Antibody substitutions against a PhoU domain-containing protein

The target was a PhoU domain-containing protein from a Candidatus Bathyarchaeota archaeon.

Target sequence: MTLSDLEDMPSIIKEMGEKALKMISLSITSLRTHDSQLAEKVAQMEKEVDEMYFDFLDKLIEKANITIKCAVSSILIVRYLERIADHATYICESIIYIVTGQKVILR

Starting antibody Fv, numbered sequentially along each chain: VH: QVQLVQSGAEVKKPGASVKVSCKASGYSSTFPELQWVRQAPGQGLEWMGEIWFLTGNTEYTENFKDRVTMTRDTSTSTVYMELSSLRSEDTAVYYCAREVKPDRHAYGMDVWGQGTLVTVSS VL: DIQMTQSPSSLSASVGDRVTITCGASENIHNKLNWYQQKPGKAPKLLIYGASNLADGVPSRFSGSGSGTDFTLTISSLQPEDFATYYCQNTRRSPLTFGQGTKVEIK

The two are predicted to dock like this:
């Protein structure tokens, strides 16, 4: 498997990774400052990561000449990135509960 | 159980504005986002936009972005939708809706307000 | 914007009939599709979320299937209370567009 077989898809993976790391950083800041508005903003960012995940899958499906090994590796990478973003939203759900007393599900 | 209670029917002239309220009540009155949907008489459902309750962040359909404003009051668990420069084709029932079930995979509007009829007549 | 096209626009059926309504999306929406039932003068009621999951309190005669661009709502044995208009809705990305509706009438 080579990254050149993916064309512009490695930049999508990089962008997803950067956004997931930012979401974790912001969720920790939200916890430290009890900022429920920031927690909701992180949930909005997770929506973007989720859309990037499905967009990546769509682009991967359209590749006619990608090897199975490359496709599987790429799917695993973006799945883990989406799971990182998803865990940031669990933190944010807890923060909103702590601050407002209301249980919410963010997605 | 959560209920969404909307303000009453309104009759407006073309060019006026209307502001519809949607108040959440019941066990859990906090929600992450609330959606607005309208339905002209005899027609289908039209998604207008959404508002995120805690930040106040909004997203509007292109058709409405220049005329609609959604706001919220966190102290009263109330969301407002204001539509300006009304036209006769804006005659419709306006619904607010949200998800209240704790299913992470549910993007559905499972709690709906009762609807607010807005009639625009010359 | 993702366009949602329902078929048929209306149908006539008898109590006990099997009814099938289809919904096509203008692009891949994976399983991000909901079905709603609406009776005259009432707000819509959620029937199916995520293409195939039955909402709470909805009778088991309702089922949903499909993924990608082609989706189906099935009523296995039509009951008198099922005469209504049915809508599909894209939930992949905003705007969260609805299909034009399918009216189910008594024959």
């Amino acid at each position: 498997m080579t990254l050149s077989d993916l064309e512009d898809m490695p930049s999508i993976i990089k962008e997803m990774g950067e956004k997931a790391l930012k979401m974790i950083s912001l969720s920790i800041t939200s916890l430290r400052t009890h900022d429920s508005q920031l927690a909701e903003k992180v949930a909005q960012m997770e929506k973007e990561v989720d859309e990037m995940y499905f967009d990546f899958l769509d682009k991967l499906i359209e590749k006619a000449n990608i090897t199975i090994k490359c496709a599987v590796s790429s799917i695993l990478i973006v799945r883990y990135l989406e799971r990182i973003a998803d865990h940031a939203t669990y933190i944010c759900e807890s923060i909103i509960y702590i601050v407002t007393g209301q249980k919410v599900i963010l997605r | 159980q959560v209920q969404l209670v909307q303000s009453g029917a309104e009759v407006k002239k073309p060019g006026a504005s209307v502001k519809v309220s949607c108040k959440a009540s019941g066990y859990s009155s906090t929600f992450p986002e609330l959606q607005w949907v309208r339905q002209a008489p005899g027609q289908g459902l039209e998604w207008m936009g959404e508002i995120w309750f805690l930040t106040g962040n909004t997203e509007y359909t292109e058709n409405f972005k220049d005329r609609v404003t959604m706001t919220r009051d966190t102290s009263t668990s109330t969301v407002y939708m204001e539509l300006s420069s009304l036209r006769s084709e804006d005659t419709a029932v306006y619904y607010c809706a949200r998800e209240v079930k704790p299913d992470r995979h549910a993007y559905g509007m499972d709690v709906w307000g009762q609807g607010t009829l807005v009639t625009v007549s010359s | 914007d993702i366009q949602m096209t329902q078929s048929p626009s209306s149908l006539s059926a008898s109590v006990g009939d099997r009814v099938t309504i289809t919904c096509g999306a203008s692009e891949n929406i994976h399983n991000k599709l909901n079905w709603y039932q609406q009776k005259p003068g009432k707000a819509p009621k959620l029937l199916i979320y995520g293409a195939s999951n039955l909402a709470d309190g909805v009778p088991s005669r309702f089922s949903g299937s499909g993924s990608g661009t082609d989706f189906t709502l099935t009523i296995s044995s039509l009951q008198p209370e099922d005469f209504a208009t049915y809508y599909c809705q894209n939930t992949r990305r905003s705007p969260l567009t609805f299909g034009q509706g399918t009216k189910v009438e008594i024959k």

All structures and outcomes here were computed, and none was measured.

1. The first variant was heavy N57F + P102A + D103G + Y107F. Heavy Asn57 had hydrogen-bonded to target Gln44, Tyr107 had grazed target Asp50, and the other two had made no lasting contact. The result was a large predicted loss. No reliable pose emerged, so the cause was unclear, although phenylalanine could not have kept the bond to Gln44.

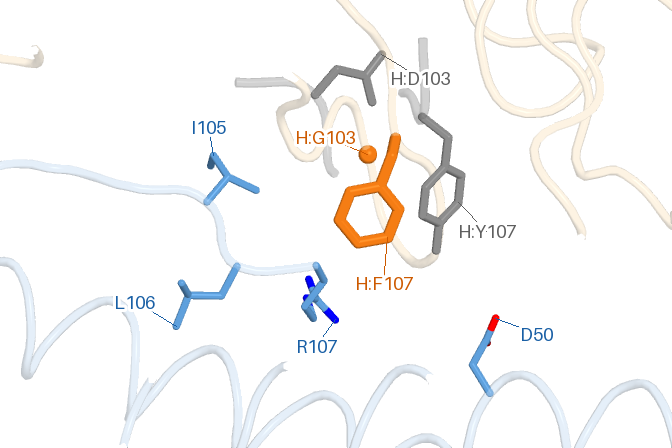
Heavy Y107F + D103G near target Asp50, Ile105, Leu106 and Arg107, with old side chains gray, new ones orange and target residues blue. These views use one predicted model apiece and draw its polar contacts as dashes; only those that persist from model to model count as bonds in the text.

2. Heavy W52S + light R92I replaced a tryptophan resting on target Glu40, Ala43 and Gln44, and an arginine that lay against target Phe54 and formed salt bridges with Asp55 and Asp58. Predicted affinity was far lower. The complex could not be modelled with confidence; losing the broad tryptophan ring may have contributed.

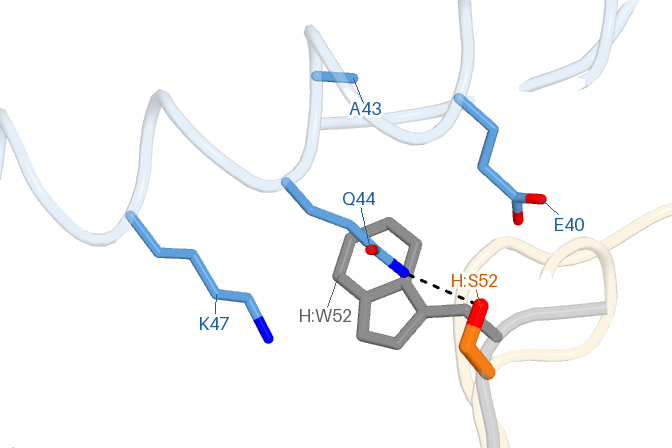
Heavy W52S beside target Glu40, Ala43, Gln44 and Lys47.

3. Heavy W52F + R104G + Y107S changed the same tryptophan, plus an arginine brushing target Asp86 and Arg107 and the tyrosine near target Asp50. The combination was expected to hurt. Its pose was uncertain, so whether a smaller aromatic ring could serve at heavy 52 stayed unresolved.

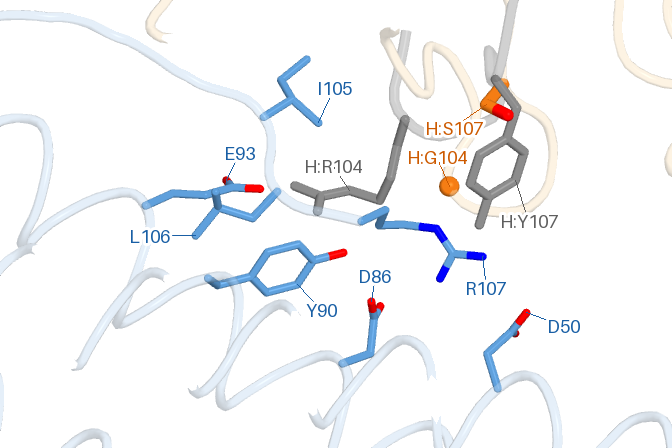
Heavy R104G + Y107S laid onto the earlier design's pose, near target Asp50, Asp86 and Arg107.

4. In heavy T30G + W52T + K101I + P102S, Trp52 changed alongside Thr30, which had leaned on target Gln102 and Val104. Heavy Lys101 had only skimmed target Ile105, and Pro102 had no stable partner. Predicted affinity fell steeply, with no dependable pose. Suspicion of the Trp52 replacement grew, but it was not isolated.

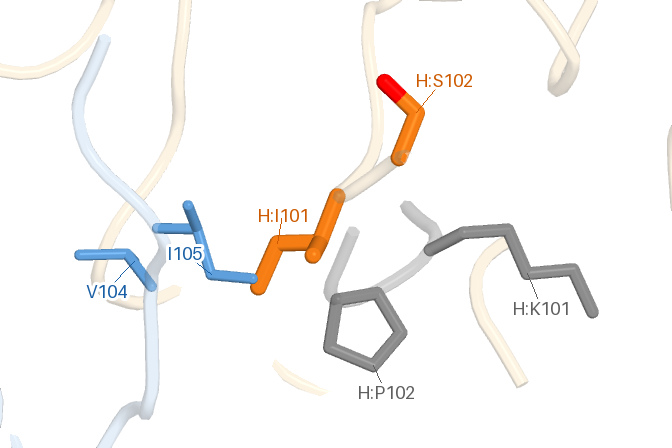
Heavy K101I + P102S laid onto the earlier design's pose, near target Val104 and Ile105.

5. Next came heavy L54Y + R104N + light N28S + R92I. Heavy Leu54 had nestled against target Ser36, Glu40 and Ile96, its backbone bonding to Gln37 and Glu40. Light Asn28 had hydrogen-bonded to target Asp58, and both arginines still had their starting contacts. A large loss was predicted. Without a trustworthy pose, no single substitution could be blamed.

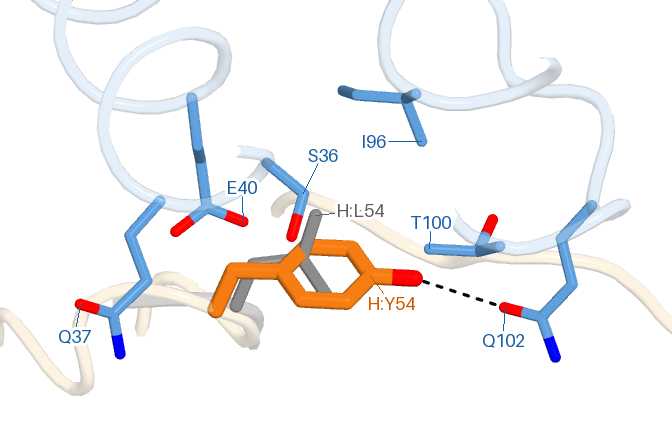
Heavy L54Y among target Ser36, Gln37, Glu40 and Ile96.

6. Heavy T30Q + light H30Y + S94K altered the threonine on target Gln102 and Val104, a histidine that touched target Phe54 and Leu57 and hydrogen-bonded to Asp58, and a serine grazing target Lys47. This brought a predicted gain and became the running best. Light Tyr30 extended the packing to target Asp58 and Ile61 and bonded to both the side chain and backbone of Asp58. Heavy Gln30 kept only Gln102, and light Lys94 found no steady partner. Elsewhere, heavy Lys101 gained a salt bridge to target Asp86, while heavy Glu50 lost one to Lys47. The tyrosine probably mattered most, since its ring and hydroxyl suit a greasy patch bordered by an acid.

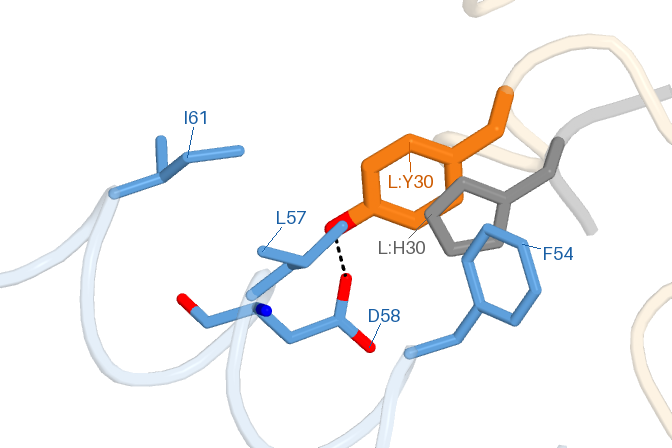
Light H30Y with target Phe54, Leu57, Asp58 and Ile61.

7. Light N31F + L96P replaced two residues with no persistent target contact. Predicted affinity was higher, and both were carried into the running best. Light Phe31 settled against target Phe54, Pro96 made no lasting contact, and heavy Arg104 gained a salt bridge to target Glu82. Added aromatic packing was a plausible reason, though an indirect effect of the proline remained possible.

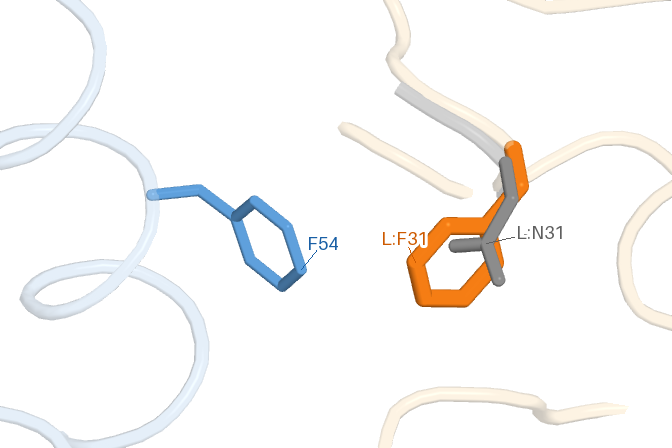
Light N31F beside target Phe54.

8. The next variant was heavy K101R + light Y30F + R92P. Heavy Lys101 had been pairing with target Glu46 and Asp86, light Tyr30 bonding to Asp58, and light Arg92 bridging Asp55 and Asp58. These changes were expected to hurt. Heavy Arg101 added a bridge to target Asp50, but light Phe30 kept only its packing and Pro92 scarcely reached the target. Losing so many bonds around Asp58 may have outweighed the new bridge.

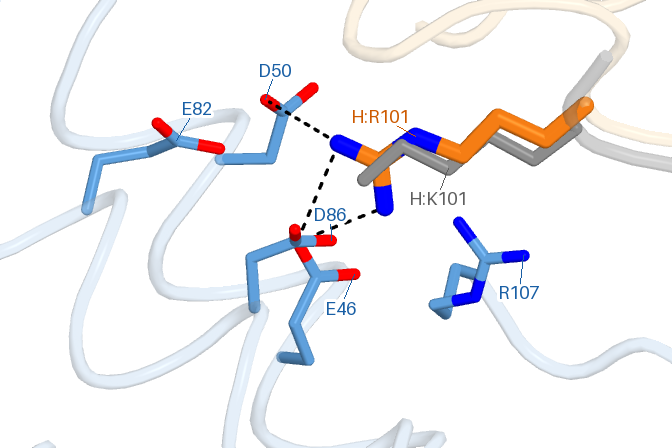
Heavy K101R with target Glu46, Asp50, Glu82, Asp86 and Arg107.

9. Heavy P32T + light R92V exchanged a proline resting on target Ile105 and Leu106, and the arginine spanning target Phe54, Asp55 and Asp58. Predicted affinity was essentially unchanged, and the running best stayed. Heavy Thr32 touched target Val104 and Leu106, while light Val92 kept Phe54 without the salt bridges. Those bridges therefore seemed dispensable here, unless other shifts compensated.

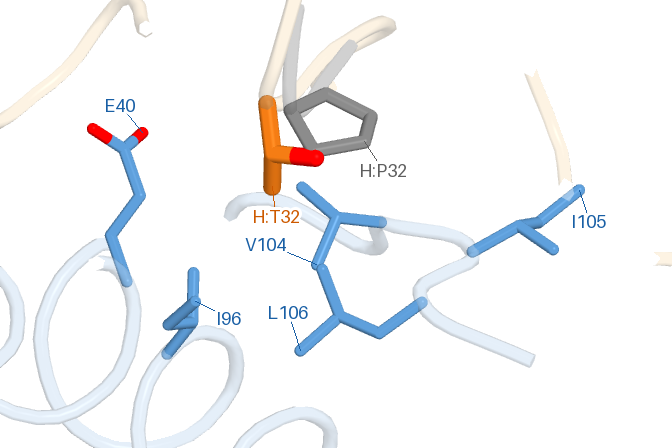
Heavy P32T near target Val104, Ile105 and Leu106.

10. Heavy L54Y + G56A + R104Y + light F31G involved the leucine on target Ser36, Gln37, Glu40 and Ile96, a glycine skimming Glu40, the arginine paired with Glu82, and the ring on Phe54. A predicted loss followed. Heavy Tyr54 no longer reached Ile96, and Ala56 added nothing. Heavy Tyr104 traded the salt bridge for a hydrogen bond to target Arg83, and light Gly31 left Phe54. Reduced hydrophobic packing was one likely cost.

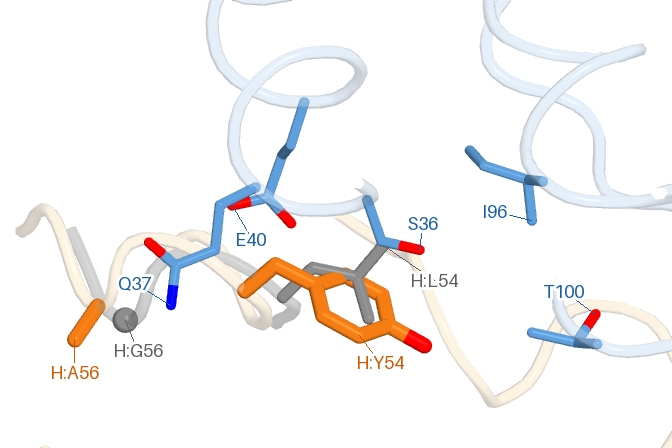
Heavy L54Y + G56A near target Ser36, Gln37, Glu40 and Ile96.

11. Heavy P32D + E50Q changed the proline on target Ile105 and Leu106 and a glutamate by then only brushing target Lys47. Predicted affinity was much lower. Neither new residue held a contact, and heavy Thr55 lost a hydrogen bond to target Glu40. An acid at heavy 32 may have been unwelcome near Glu40 and hydrophobic side chains.

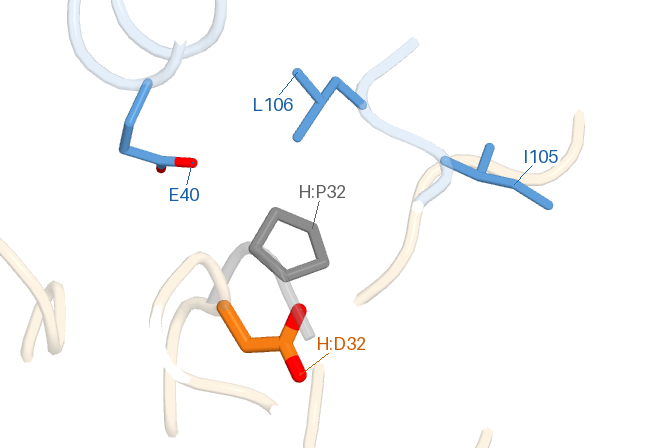
Heavy P32D near target Glu40, Ile105 and Leu106.

12. In heavy S29R + P32L + K101R + D103G, the serine had grazed target Gln102, the proline had lain on Ile105 and Leu106, the lysine had bridged Glu46 and Asp86, and the aspartate had lacked a partner. The set was expected to help and became the running best. Heavy Arg29 packed against and hydrogen-bonded to target Tyr97, and Arg101 added Glu82 to its salt bridges. Heavy Leu32 and Gly103 touched little or nothing, but the unchanged heavy Phe31 gained packing on target Ala39, Glu40 and Ala43, suggesting that its loop had resettled. Credit could not be divided, and K101R and D103G had each appeared in a predicted loss.

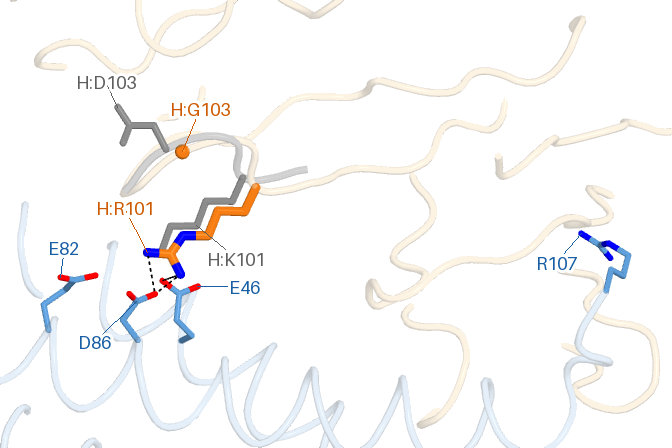
Heavy K101R + D103G near target Glu46, Glu82 and Asp86.

13. Heavy L54D + Y107Q replaced the leucine on target Ser36, Gln37 and Glu40, and a tyrosine now hydrogen-bonded to target Glu46 and lying across Lys47 and Asp50. The predicted loss was large. Heavy Asp54 put a negative charge beside target Glu40, and Gln107 held no contact. Repulsion and lost packing probably both contributed.

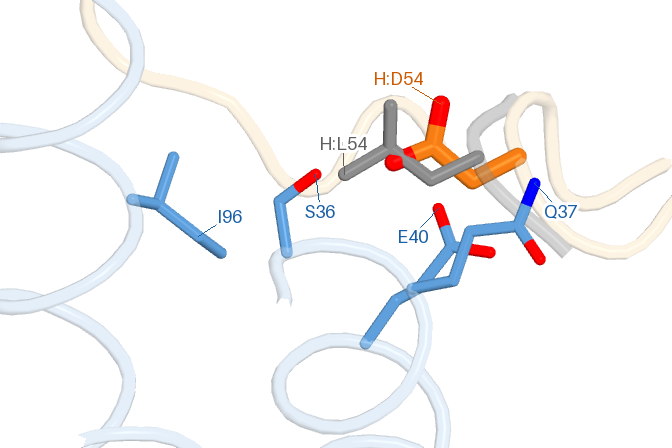
Heavy L54D with target Ser36, Gln37, Glu40 and Ile96.

14. Heavy Y27M + light R92N altered a tyrosine packed against target Tyr97 and the arginine on target Phe54, Asp55 and Asp58. Predicted affinity dropped sharply, and no credible pose was found. Since valine had been tolerated at light 92, missing salt bridges alone seemed an incomplete explanation.

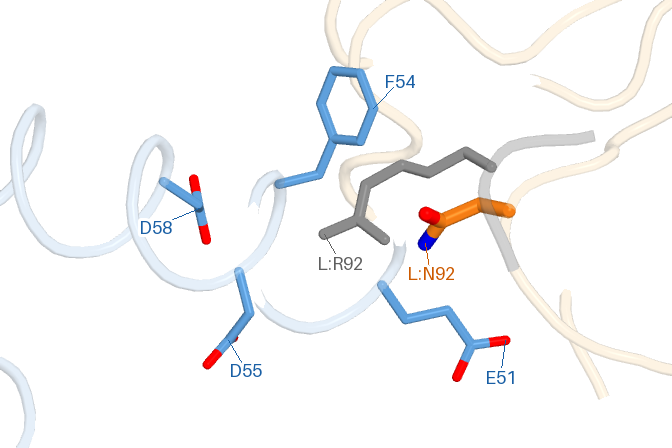
Light R92N near target Glu51, Phe54, Asp55 and Asp58.

15. Heavy F31L + L54W + light Y30F changed a phenylalanine seated among target Ala39, Glu40, Ala43, Cys92, Glu93 and Ile96, the leucine beside Gln37, and the tyrosine bonded to Asp58. Predicted affinity was lower. Heavy Leu31 lost all those contacts, Trp54 reached target Thr100 but lost the backbone bond to Gln37, and light Phe30 again made no hydrogen bonds. The vacated patch and missing hydroxyl were plausible causes.

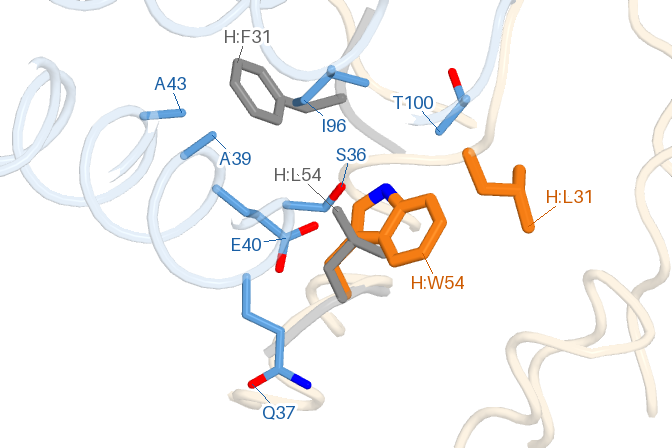
Heavy L54W + F31L near target Gln37, Ala39, Glu40, Ala43, Ile96 and Thr100.

16. Heavy S28G + W52D + light K32S replaced a serine skimming target Thr100, the tryptophan covering Glu40, Ala43, Gln44 and Lys47, and a lysine that bridged Asp50 and touched Phe54. This was expected to hurt badly. The pose was unreliable, but swapping a large ring for an acid near Glu40 while removing a salt bridge could account for it.

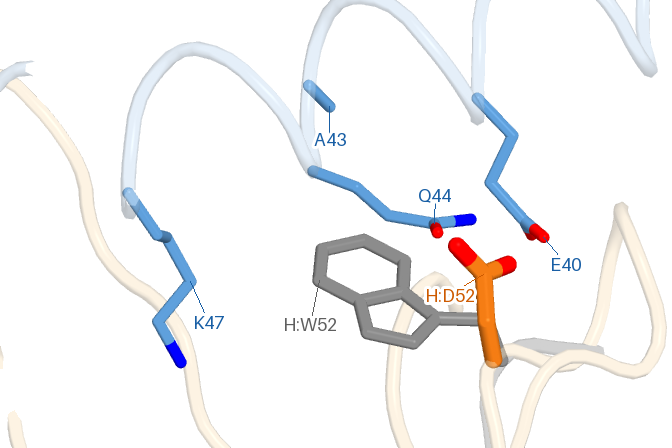
Heavy W52D laid onto the earlier design's pose, beside target Glu40, Ala43, Gln44 and Lys47.

The best design overall was variant 12, with a confidently modelled interface and far higher predicted affinity than the start. It carried heavy S29R + T30Q + P32L + K101R + D103G and light H30Y + N31F + S94K + L96P.

Final sequence: VH: QVQLVQSGAEVKKPGASVKVSCKASGYSRQFLELQWVRQAPGQGLEWMGEIWFLTGNTEYTENFKDRVTMTRDTSTSTVYMELSSLRSEDTAVYYCAREVRPGRHAYGMDVWGQGTLVTVSS VL: DIQMTQSPSSLSASVGDRVTITCGASENIYFKLNWYQQKPGKAPKLLIYGASNLADGVPSRFSGSGSGTDFTLTISSLQPEDFATYYCQNTRRKPPTFGQGTKVEIK

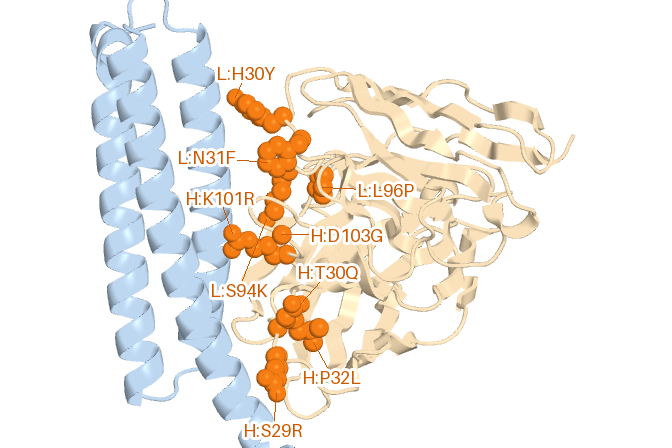
The final complex, with the target pale blue, the binder pale orange and side chains that differ from the start as orange spheres.

The predictions favored aromatic side chains on the target's helical surface: heavy Phe31 and Trp52 around target Glu40 and Ala43, heavy Tyr107 across Lys47 and Asp50, and light Tyr30 and Phe31 on Phe54, with the Tyr30 hydroxyl available to Asp58. Heavy Tyr27 and Arg29 covered target Tyr97, while heavy Leu54, Thr55 and Asn57 supplied packing and hydrogen bonds along Gln37, Glu40 and Gln44.

They also favored positive charges facing the target's acids: heavy Arg101 at Glu46, Glu82 and Asp86, light Lys32 at Asp50, and light Arg92 and Arg93 at Asp55 and Asp58, although valine was tolerated at light 92 in one pairing. They argued against acids near target Glu40, replacing heavy Trp52, Leu54 or Tyr107, and removing the light Tyr30 hydroxyl. Because every variant combined substitutions, each of these preferences remained an inference.